The starting design is a nanobody modelled against the penicillinase repressor from Actinomycetota. Its CDR1 and CDR2 loops rest against a target helix, while CDR3 and several framework residues cover the neighboring strands. All structures and outcomes here are computational predictions, and none has been measured.

Target sequence: MRREPGALESAVVGVLSDQAPMTVEQVRAALGEELAYTTVMTALVRLTQKGLVERVRAGRAHRYSLVVAADELPAFQAALRMRRELDSRAGRADVLANFVAGLGPEDEAVLRQLLDDSASDDSRSH

Starting sequence: DVQLQESGGGLVQAGGSLRLSCAASGSIFSFITMGWWRQAPGKEREFVARIILPGRKNLADSVKGRFTISIDSAENTLALQMNRLKPEDTAVYYCFANDGEQYWGQGTQVTVSS

A model of the two together, with the target as the first chain:
Amino acid sequence: MRREPGALESAVVGVLSDQAPMTVEQVRAALGEELAYTTVMTALVRLTQKGLVERVRAGRAHRYSLVVAADELPAFQAALRMRRELDSRAGRADVLANFVAGLGPEDEAVLRQLLDDSASDDSRSH
Amino acid sequence: DVQLQESGGGLVQAGGSLRLSCAASGSIFSFITMGWWRQAPGKEREFVARIILPGRKNLADSVKGRFTISIDSAENTLALQMNRLKPEDTAVYYCFANDGEQYWGQGTQVTVSS
């Protein structure tokens, strides 16, 4: 059991990757620990607030599922943090310019390919 | 508070097409994800399509190749193009958005007759 902040959140992600979509009680039961319902619910709410988990109403309860596959979550969360940095600053273009200037050849090639793919999906491009 | 408004639902013959739109009260680019869910009578609401971090798209297997999700930045709308519709696509379609808080539209009815 890890002592780091978010250890419960990591365990919840693991359960959701196996069995989502799940209710709070289903997640609590799958964790196999004596956890309070509100403790599990708080973790799910925090994951939802971070944008990593989505909640849908299913009958009388909400069910939770991951936005991306669990193995993609570290990269997805990192991308969300990067976006917050851009959104919090005046001079967004300068931040992007400095970021791009620091890229190595492999990362530059990946970025170019991703941007080319995104442009081909644009509905306004004909 | 964010408000989402769907439009474009209606009655269509099997094999036909419809285009759903979702207008948002704030900038669509402030969201982490936007998408579409649907609910048929007596069924649970189910995922249809999602856009993640402007451009990355996921579609449910049952609609891949038939439905296309897109953002119209000029109109500030999310769209769902639905082609080759089947009777099993009949449902209320809900626009969904997530910025750390989750927002749902009121839904628009799509009915596909055989």
């Amino acid at each position: 059991m890890r002592r780091e902040p978010g250890a419960l959140e990591s365990a919840v992600v693991g359960v959701l990757s196996d069995q989502a979509p799940m209710t709070v009680e289903q997640v609590r039961a799958a964790l196999g620990e004596e956890l309070a319902y509100t403790t599990v619910m708080t973790a799910l709410v925090r994951l939802t607030q971070k944008g990593l988990v989505e909640r849908v109403r299913a009958g009388r309860a909400h069910r939770y599922s991951l936005v991306v596959a669990a193995d993609e979550l570290p990269a997805f969360q990192a991308a969300l943090r990067m976006r917050r940095e851009l959104d919090s600053r005046a001079g967004r273009a300068d931040v992007l310019a400095n970021f791009v200037a620091g890229l190595g050849p492999e990362d530059e090639a990946v970025l170019r390919q991703l941007l080319d793919d995104s442009a081909s999906d644009d509905s306004r491009s004909h | 508070d964010v408000q989402l408004q769907e439009s474009g639902g209606g009655l269509v013959q099997a094999g036909g097409s419809l285009r759903l739109s979702c207008a948002a009260s704030g900038s669509i680019f402030s969201f982490i994800t936007m998408g579409w869910w649907r609910q048929a009578p007596g069924k649970e609401r189910e995922f249809v399509a999602r856009i993640i971090l402007p451009g990355r798209k996921n579609l449910a297997d049952s609609v891949k190749g038939r439905f296309t999700i897109s953002i119209d930045s000029a109109e500030n709308t999310l769209a769902l193009q639905m082609n080759r519709l089947k009777p099993e696509d009949t449902a209320v379609y809900y626009c969904f958005a997530n910025d750390g808080e989750q927002y749902w539209g009121q839904g628009t009815q799509v009915t596909v007759s055989s």

Numbering is sequential along each chain, with no antibody scheme applied. Binder I32, L53 and L52's starting counterpart I52 share a hydrophobic patch formed by target V67, F76 and L80. Binder E44, R50 and R56 form salt bridges with target R63, E54 and E72, respectively. Along the strands, binder W37 and W104 touch target V56, and binder Q102 hydrogen-bonds to the backbone.

## Round 1

R50S+P54Y+N98T is strongly disfavored by the calculation. In the parent sequence, binder R50 pairs with target E54 and hydrogen-bonds to the target V67 backbone, while binder P54 and N98 only graze the surface. The variant cannot be placed confidently, plausibly because serine lacks arginine's charge and reach.

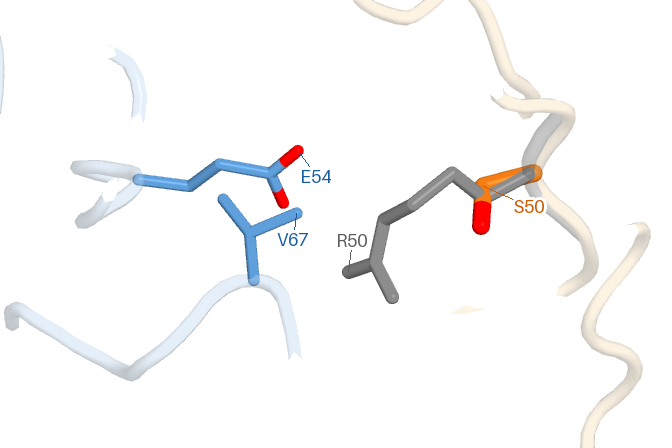
R50S overlaid on the earlier pose, with the old side chain gray, the new one orange, and target E54 and V67 blue. These views use one predicted model apiece and draw its polar contacts as dashes; the text counts only contacts that most of the models share.

## Round 2

With F29N+F96M, predicted affinity increases, and this variant becomes the parent sequence. Binder position 29 keeps its backbone hydrogen bond to target R83, and M96 touches target E54 as phenylalanine did. Binder Q102 loses packing against target T48 and E54, so the contacts do not explain the gain.

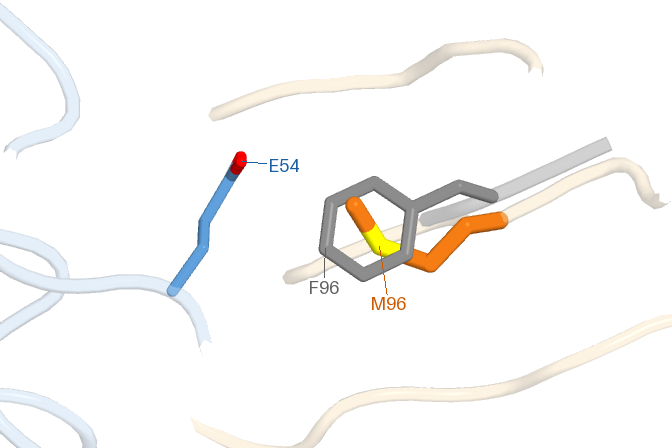
F96M beside target E54.

## Round 3

I32T+T33S underperforms badly in silico. Binder I32 ordinarily lies against target F76 and L80, and T33 hydrogen-bonds to target E54. No reliable pose emerges, perhaps because the smaller, polar threonine covers that hydrophobic patch poorly.

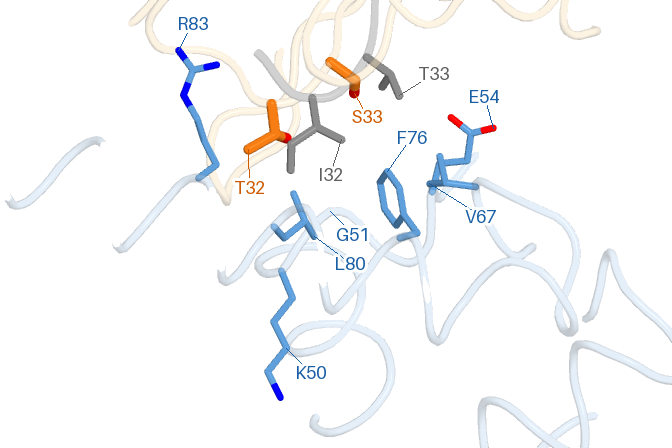
I32T+T33S with target E54, F76 and L80.

## Round 4

For R56P+Q102V, predicted affinity decreases sharply. The variant's placement is uncertain, but proline cannot reproduce binder R56's salt bridge to target E72, and valine lacks the amide with which Q102 may bond to the target R55 backbone.

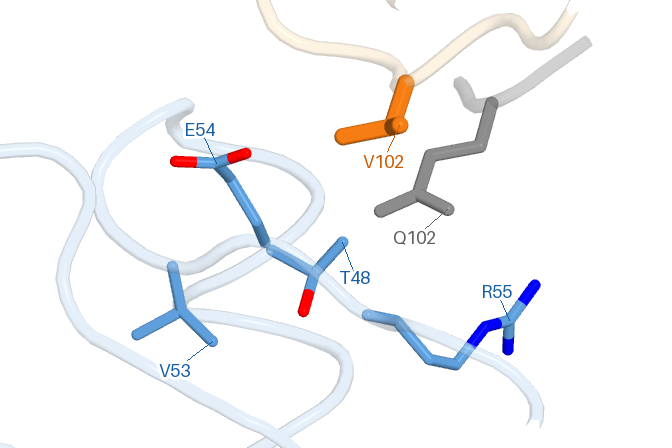
Q102V near target V53, E54 and R55.

## Round 5

I32Y+I52S+R56P is heavily disfavored by the calculation, which finds no convincing pose. The two binder isoleucines normally cover target V67, F76 and L80. Tyrosine may crowd this patch and serine may leave it exposed, while proline removes the charge facing target E72.

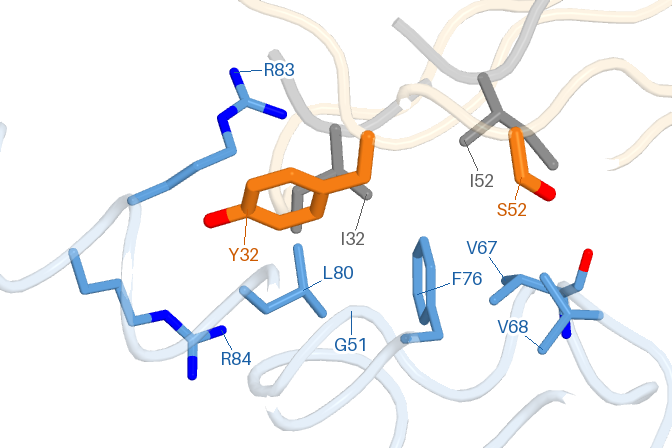
I32Y+I52S with target V67, F76 and L80.

## Round 6

S30D+R56P underperforms in silico. Binder position 30 only brushes target R83 before and after, whereas position 56 goes from a salt bridge with target E72 to no stable contact. The missing bridge is the likelier cause, though the replacements are not tested separately.

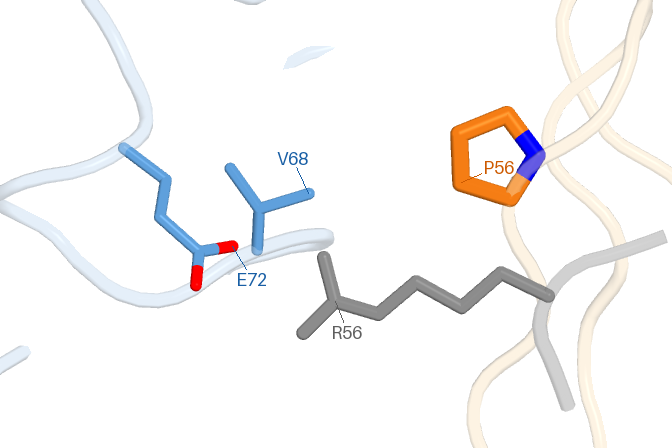
R56P near target V68 and E72.

## Round 7

I52L+M96P+N98L is favored by the calculation, and all three replacements carry forward. Binder L52 adds target V68 to its contacts with V67 and F76, L98 settles against target G51, and W104 gains a hydrogen bond to the target R55 backbone. These gains apparently outweigh the losses, which include binder position 96's contact and T33's hydrogen bond, both with target E54.

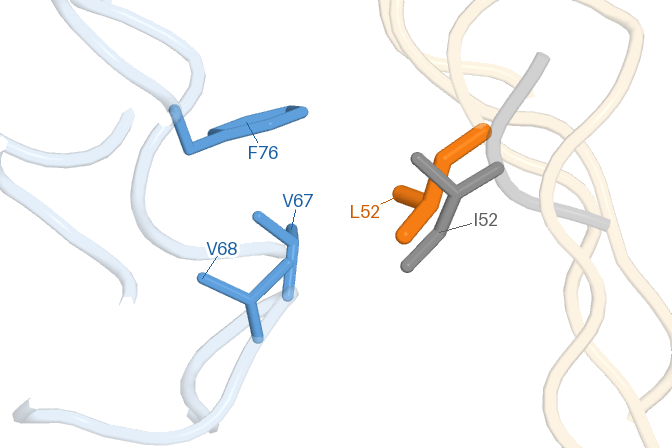
I52L beside target V67, V68 and F76.

## Round 8

With R56H+G100Y, predicted affinity decreases steeply, and no dependable pose remains. Histidine, shorter and mostly neutral, is probably a poor partner for target E72. Tyrosine also adds bulk where binder G100 skims target T48 and Q49.

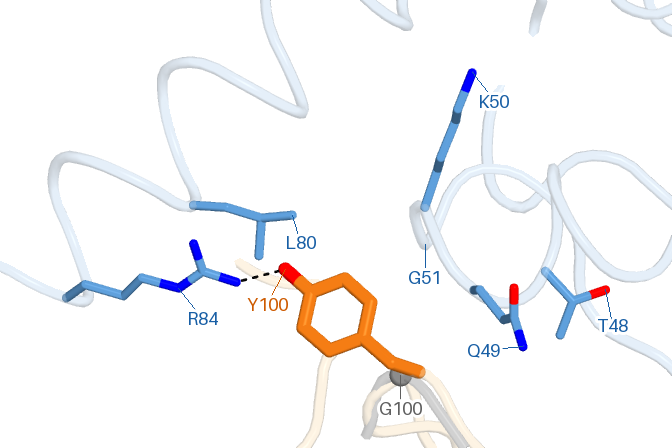
G100Y near target T48 and Q49.

## Round 9

R50Y+L98F underperforms by a wide margin in silico, leaving the binding mode unresolved. Tyrosine cannot supply binder R50's salt bridge to target E54, and phenylalanine may fit against target G51 less comfortably than leucine.

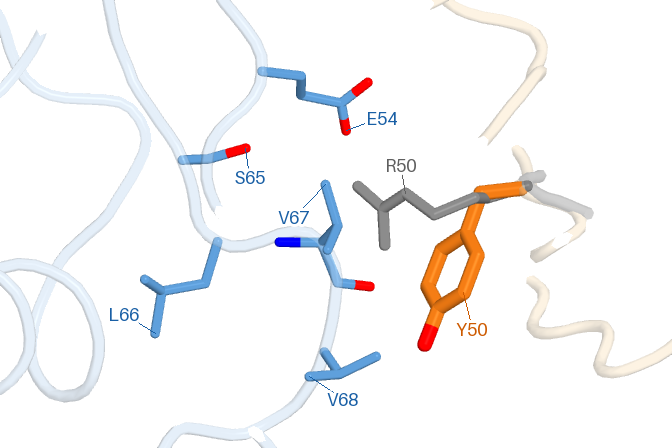
R50Y superimposed on the earlier pose, with target E54 and V67.

## Round 10

L52N+L53F+G100E is disfavored by the calculation. Binder F53 expands a marginal contact to cover target F76, A79, L80 and R83, while E100 stays peripheral. Binder N52 hydrogen-bonds to the target V67 backbone but gives up packing against V67 and V68, and binder W104 loses its bond to target R55. Reduced hydrophobic coverage at position 52 may contribute.

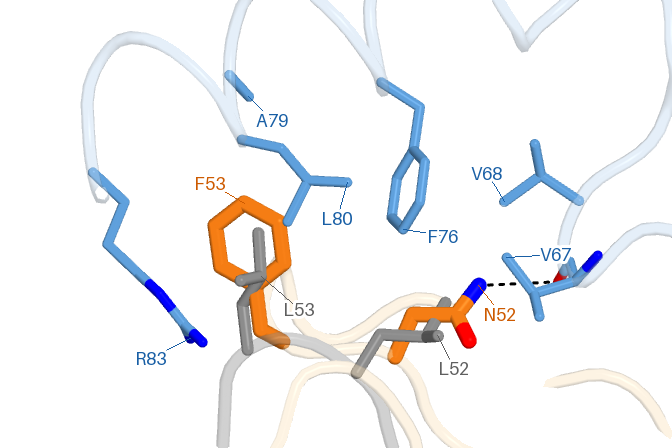
L52N+L53F with target V67, V68, F76 and L80.

## Round 11

R50K+L53F leaves predicted affinity essentially unchanged, and the parent sequence stays. Binder K50 preserves the salt bridge to target E54 and the hydrogen bond to V67, though not the packing there, suggesting that a long, positive side chain is what matters. Binder F53 reaches target A79, L80 and R83, with no net benefit for the pair.

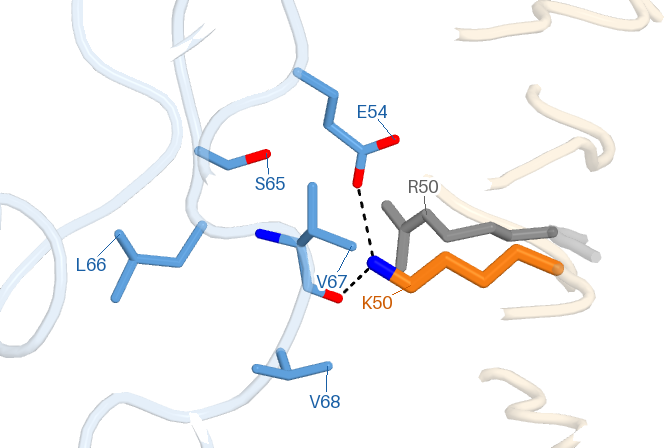
R50K beside target E54 and V67.

## Round 12

For L53I+L98G+G100P, predicted affinity decreases greatly, and the model cannot settle on a pose. Glycine removes the binder side chain that meets target G51. Binder positions 53 and 100 have only glancing contacts in the parent sequence, but their replacements could reshape the loops.

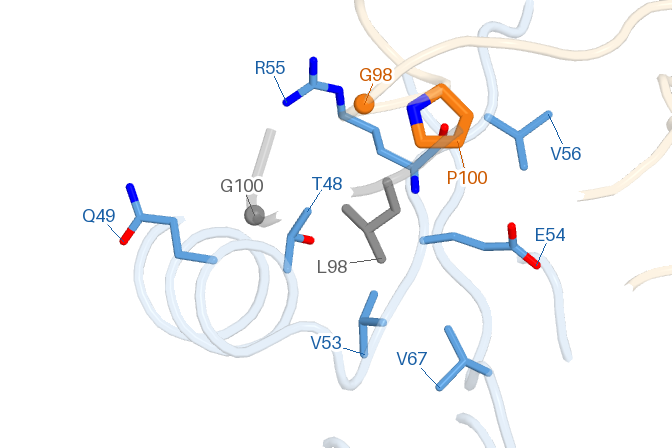
L98G+G100P laid over the earlier pose, near target T48, Q49 and V53.

## Round 13

P54A+N58K+E101T outperforms in silico and becomes the parent sequence. Binder N58 scarcely reaches target V67, whereas K58 forms a salt bridge with target D18. Binder R45 also gains packing and a hydrogen bond with target R57. The new bridge is a plausible explanation, although binder positions 54 and 101, without lasting contacts before or after, could help indirectly.

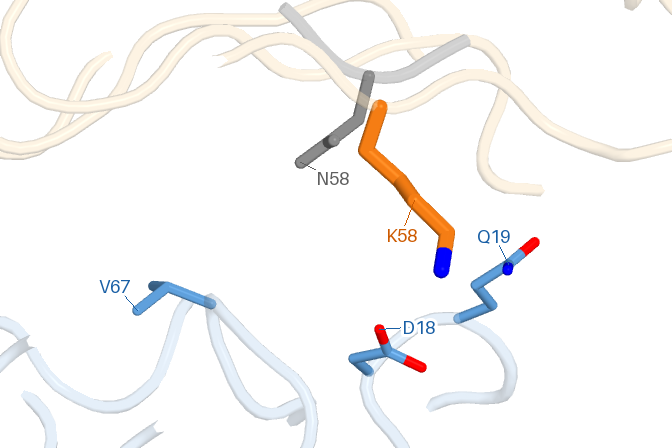
N58K with target D18, Q19 and V67.

## Round 14

N29S+R50F+L59R is strongly disfavored by the calculation and yields no trustworthy pose. Binder N29 contacts target R83 through its backbone and L59 has no regular partner, so suspicion falls on position 50. Phenylalanine can neither pair with target E54 nor donate arginine's hydrogen bonds to target D18 and V67.

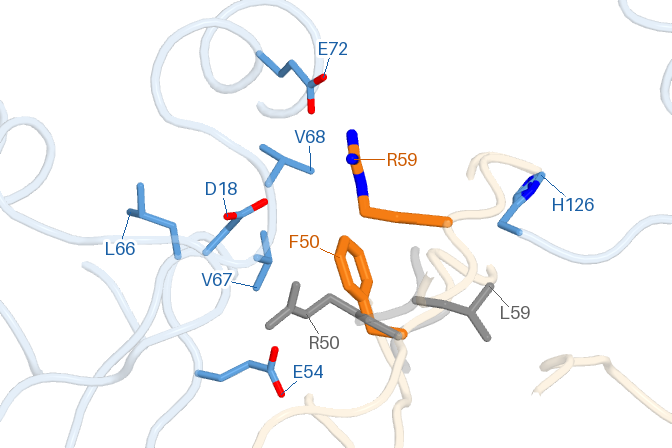
R50F+L59R overlaid on the earlier pose, with target D18, E54, V67 and E72.

## Round 15

R50P+R56M+G100N underperforms severely in silico. Its placement is unreliable, probably because the positive partners of target E54 and E72 disappear together. Any effect of asparagine near target T48 and Q49 cannot be separated out.

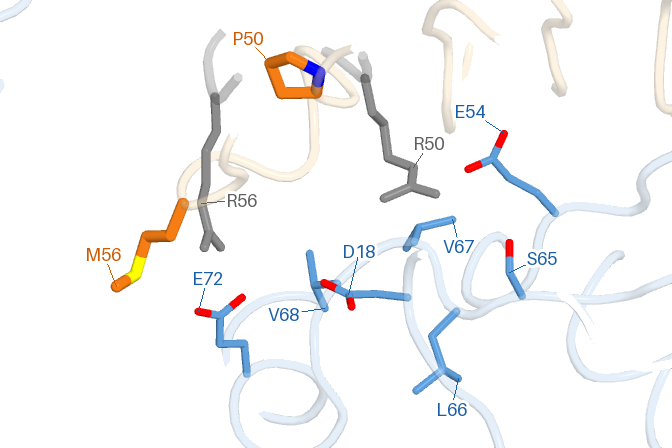
R50P+R56M mapped onto the earlier pose, with target E54, V67 and E72.

## Round 16

With R56H+K57L+L98A, predicted affinity decreases sharply, and no clear pose emerges. Binder K57 has no consistent contact to lose. Histidine likely compromises the pairing with target E72, and alanine may fall short of target G51.

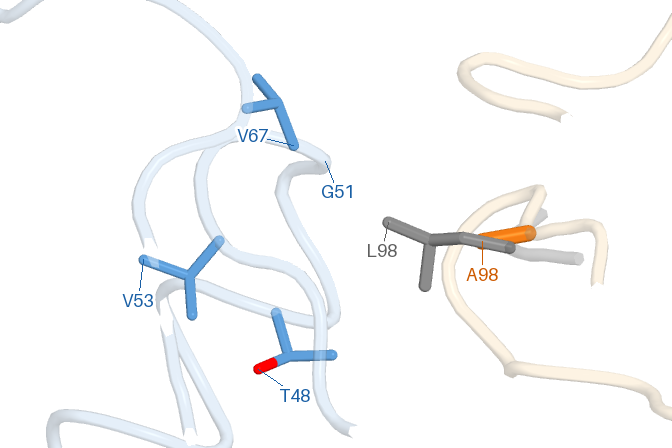
L98A near target G51 and V53.

## Round 17

I32Y+L53I+G100D is heavily disfavored by the calculation. Binder I32 and L53 share target F76 and L80 in the parent sequence, so added bulk and altered branching could spoil their fit. Aspartate also restricts a flexible position near target Q49. Without a credible pose, the cause stays open.

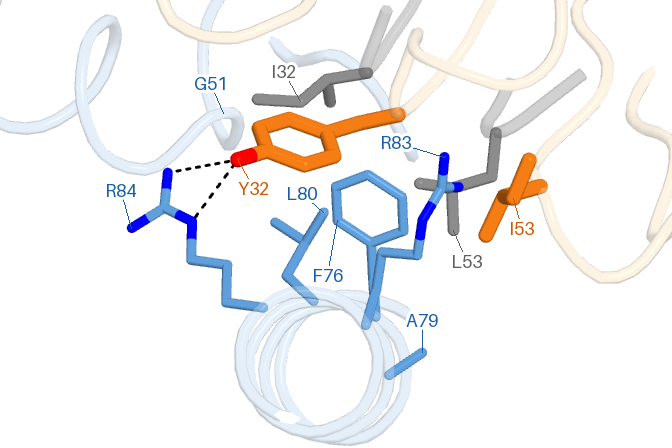
I32Y+L53I with target F76, A79 and L80.

## Round 18

L52I+G100Q+Q102R greatly underperforms in silico, with no well-defined pose. Binder position 52 may lose target V68, but earlier designs tolerate isoleucine there. That points toward CDR3, where glycine is replaced and arginine may disturb binder Q102's contacts with target E54 and R55.

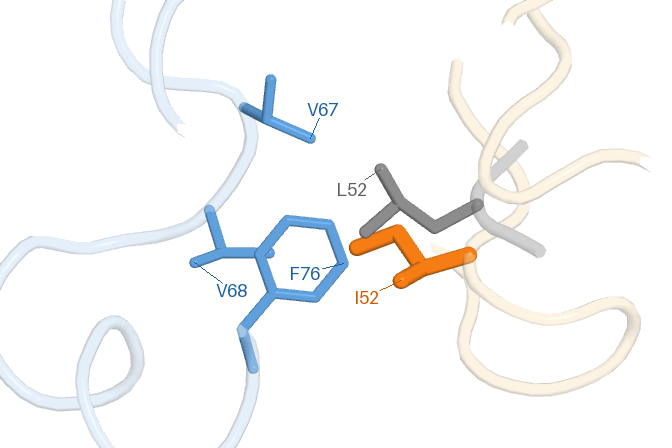
L52I beside target V67, V68 and F76.

## The resulting design

The best design comes from round 13: DVQLQESGGGLVQAGGSLRLSCAASGSINSFITMGWWRQAPGKEREFVARILLAGRKKLADSVKGRFTISIDSAENTLALQMNRLKPEDTAVYYCPALDGTQYWGQGTQVTVSS

It carries F29N+I52L+P54A+N58K+F96P+N98L+E101T and far outperforms the starting design in silico, although confidence in its modelled interface is moderate.

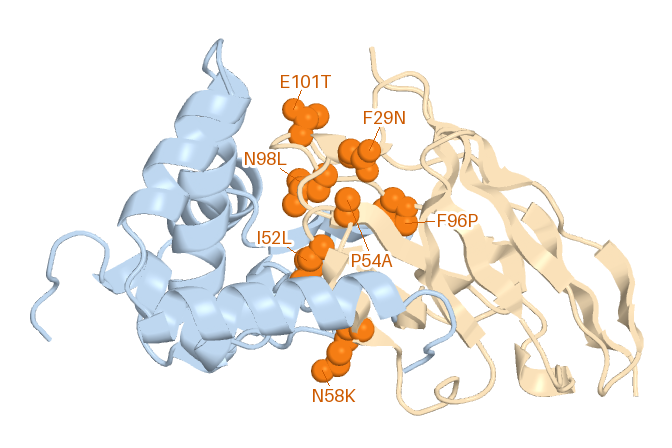
The final complex, with the target pale blue, the binder pale orange, and side chains that differ from the start as orange spheres.

The predictions favor long, positive side chains at binder positions 50, 56 and 58, facing target E54, E72 and D18. Lysine appears acceptable in place of R50. They also favor aliphatic residues, with binder I32, L52 and L53 covering the patch around target F76, and binder L98 against target G51. Binder Q102 and W104 supply hydrogen bonds to the target R55 backbone, supported by framework contacts from W37, E44 and R45.

The calculations argue against removing the charge at binder position 50 or 56, putting small polar residues at 32 or 52 or tyrosine at 32, and replacing L98, G100 or Q102. Because every round combines replacements, these preferences are inferred from recurring patterns.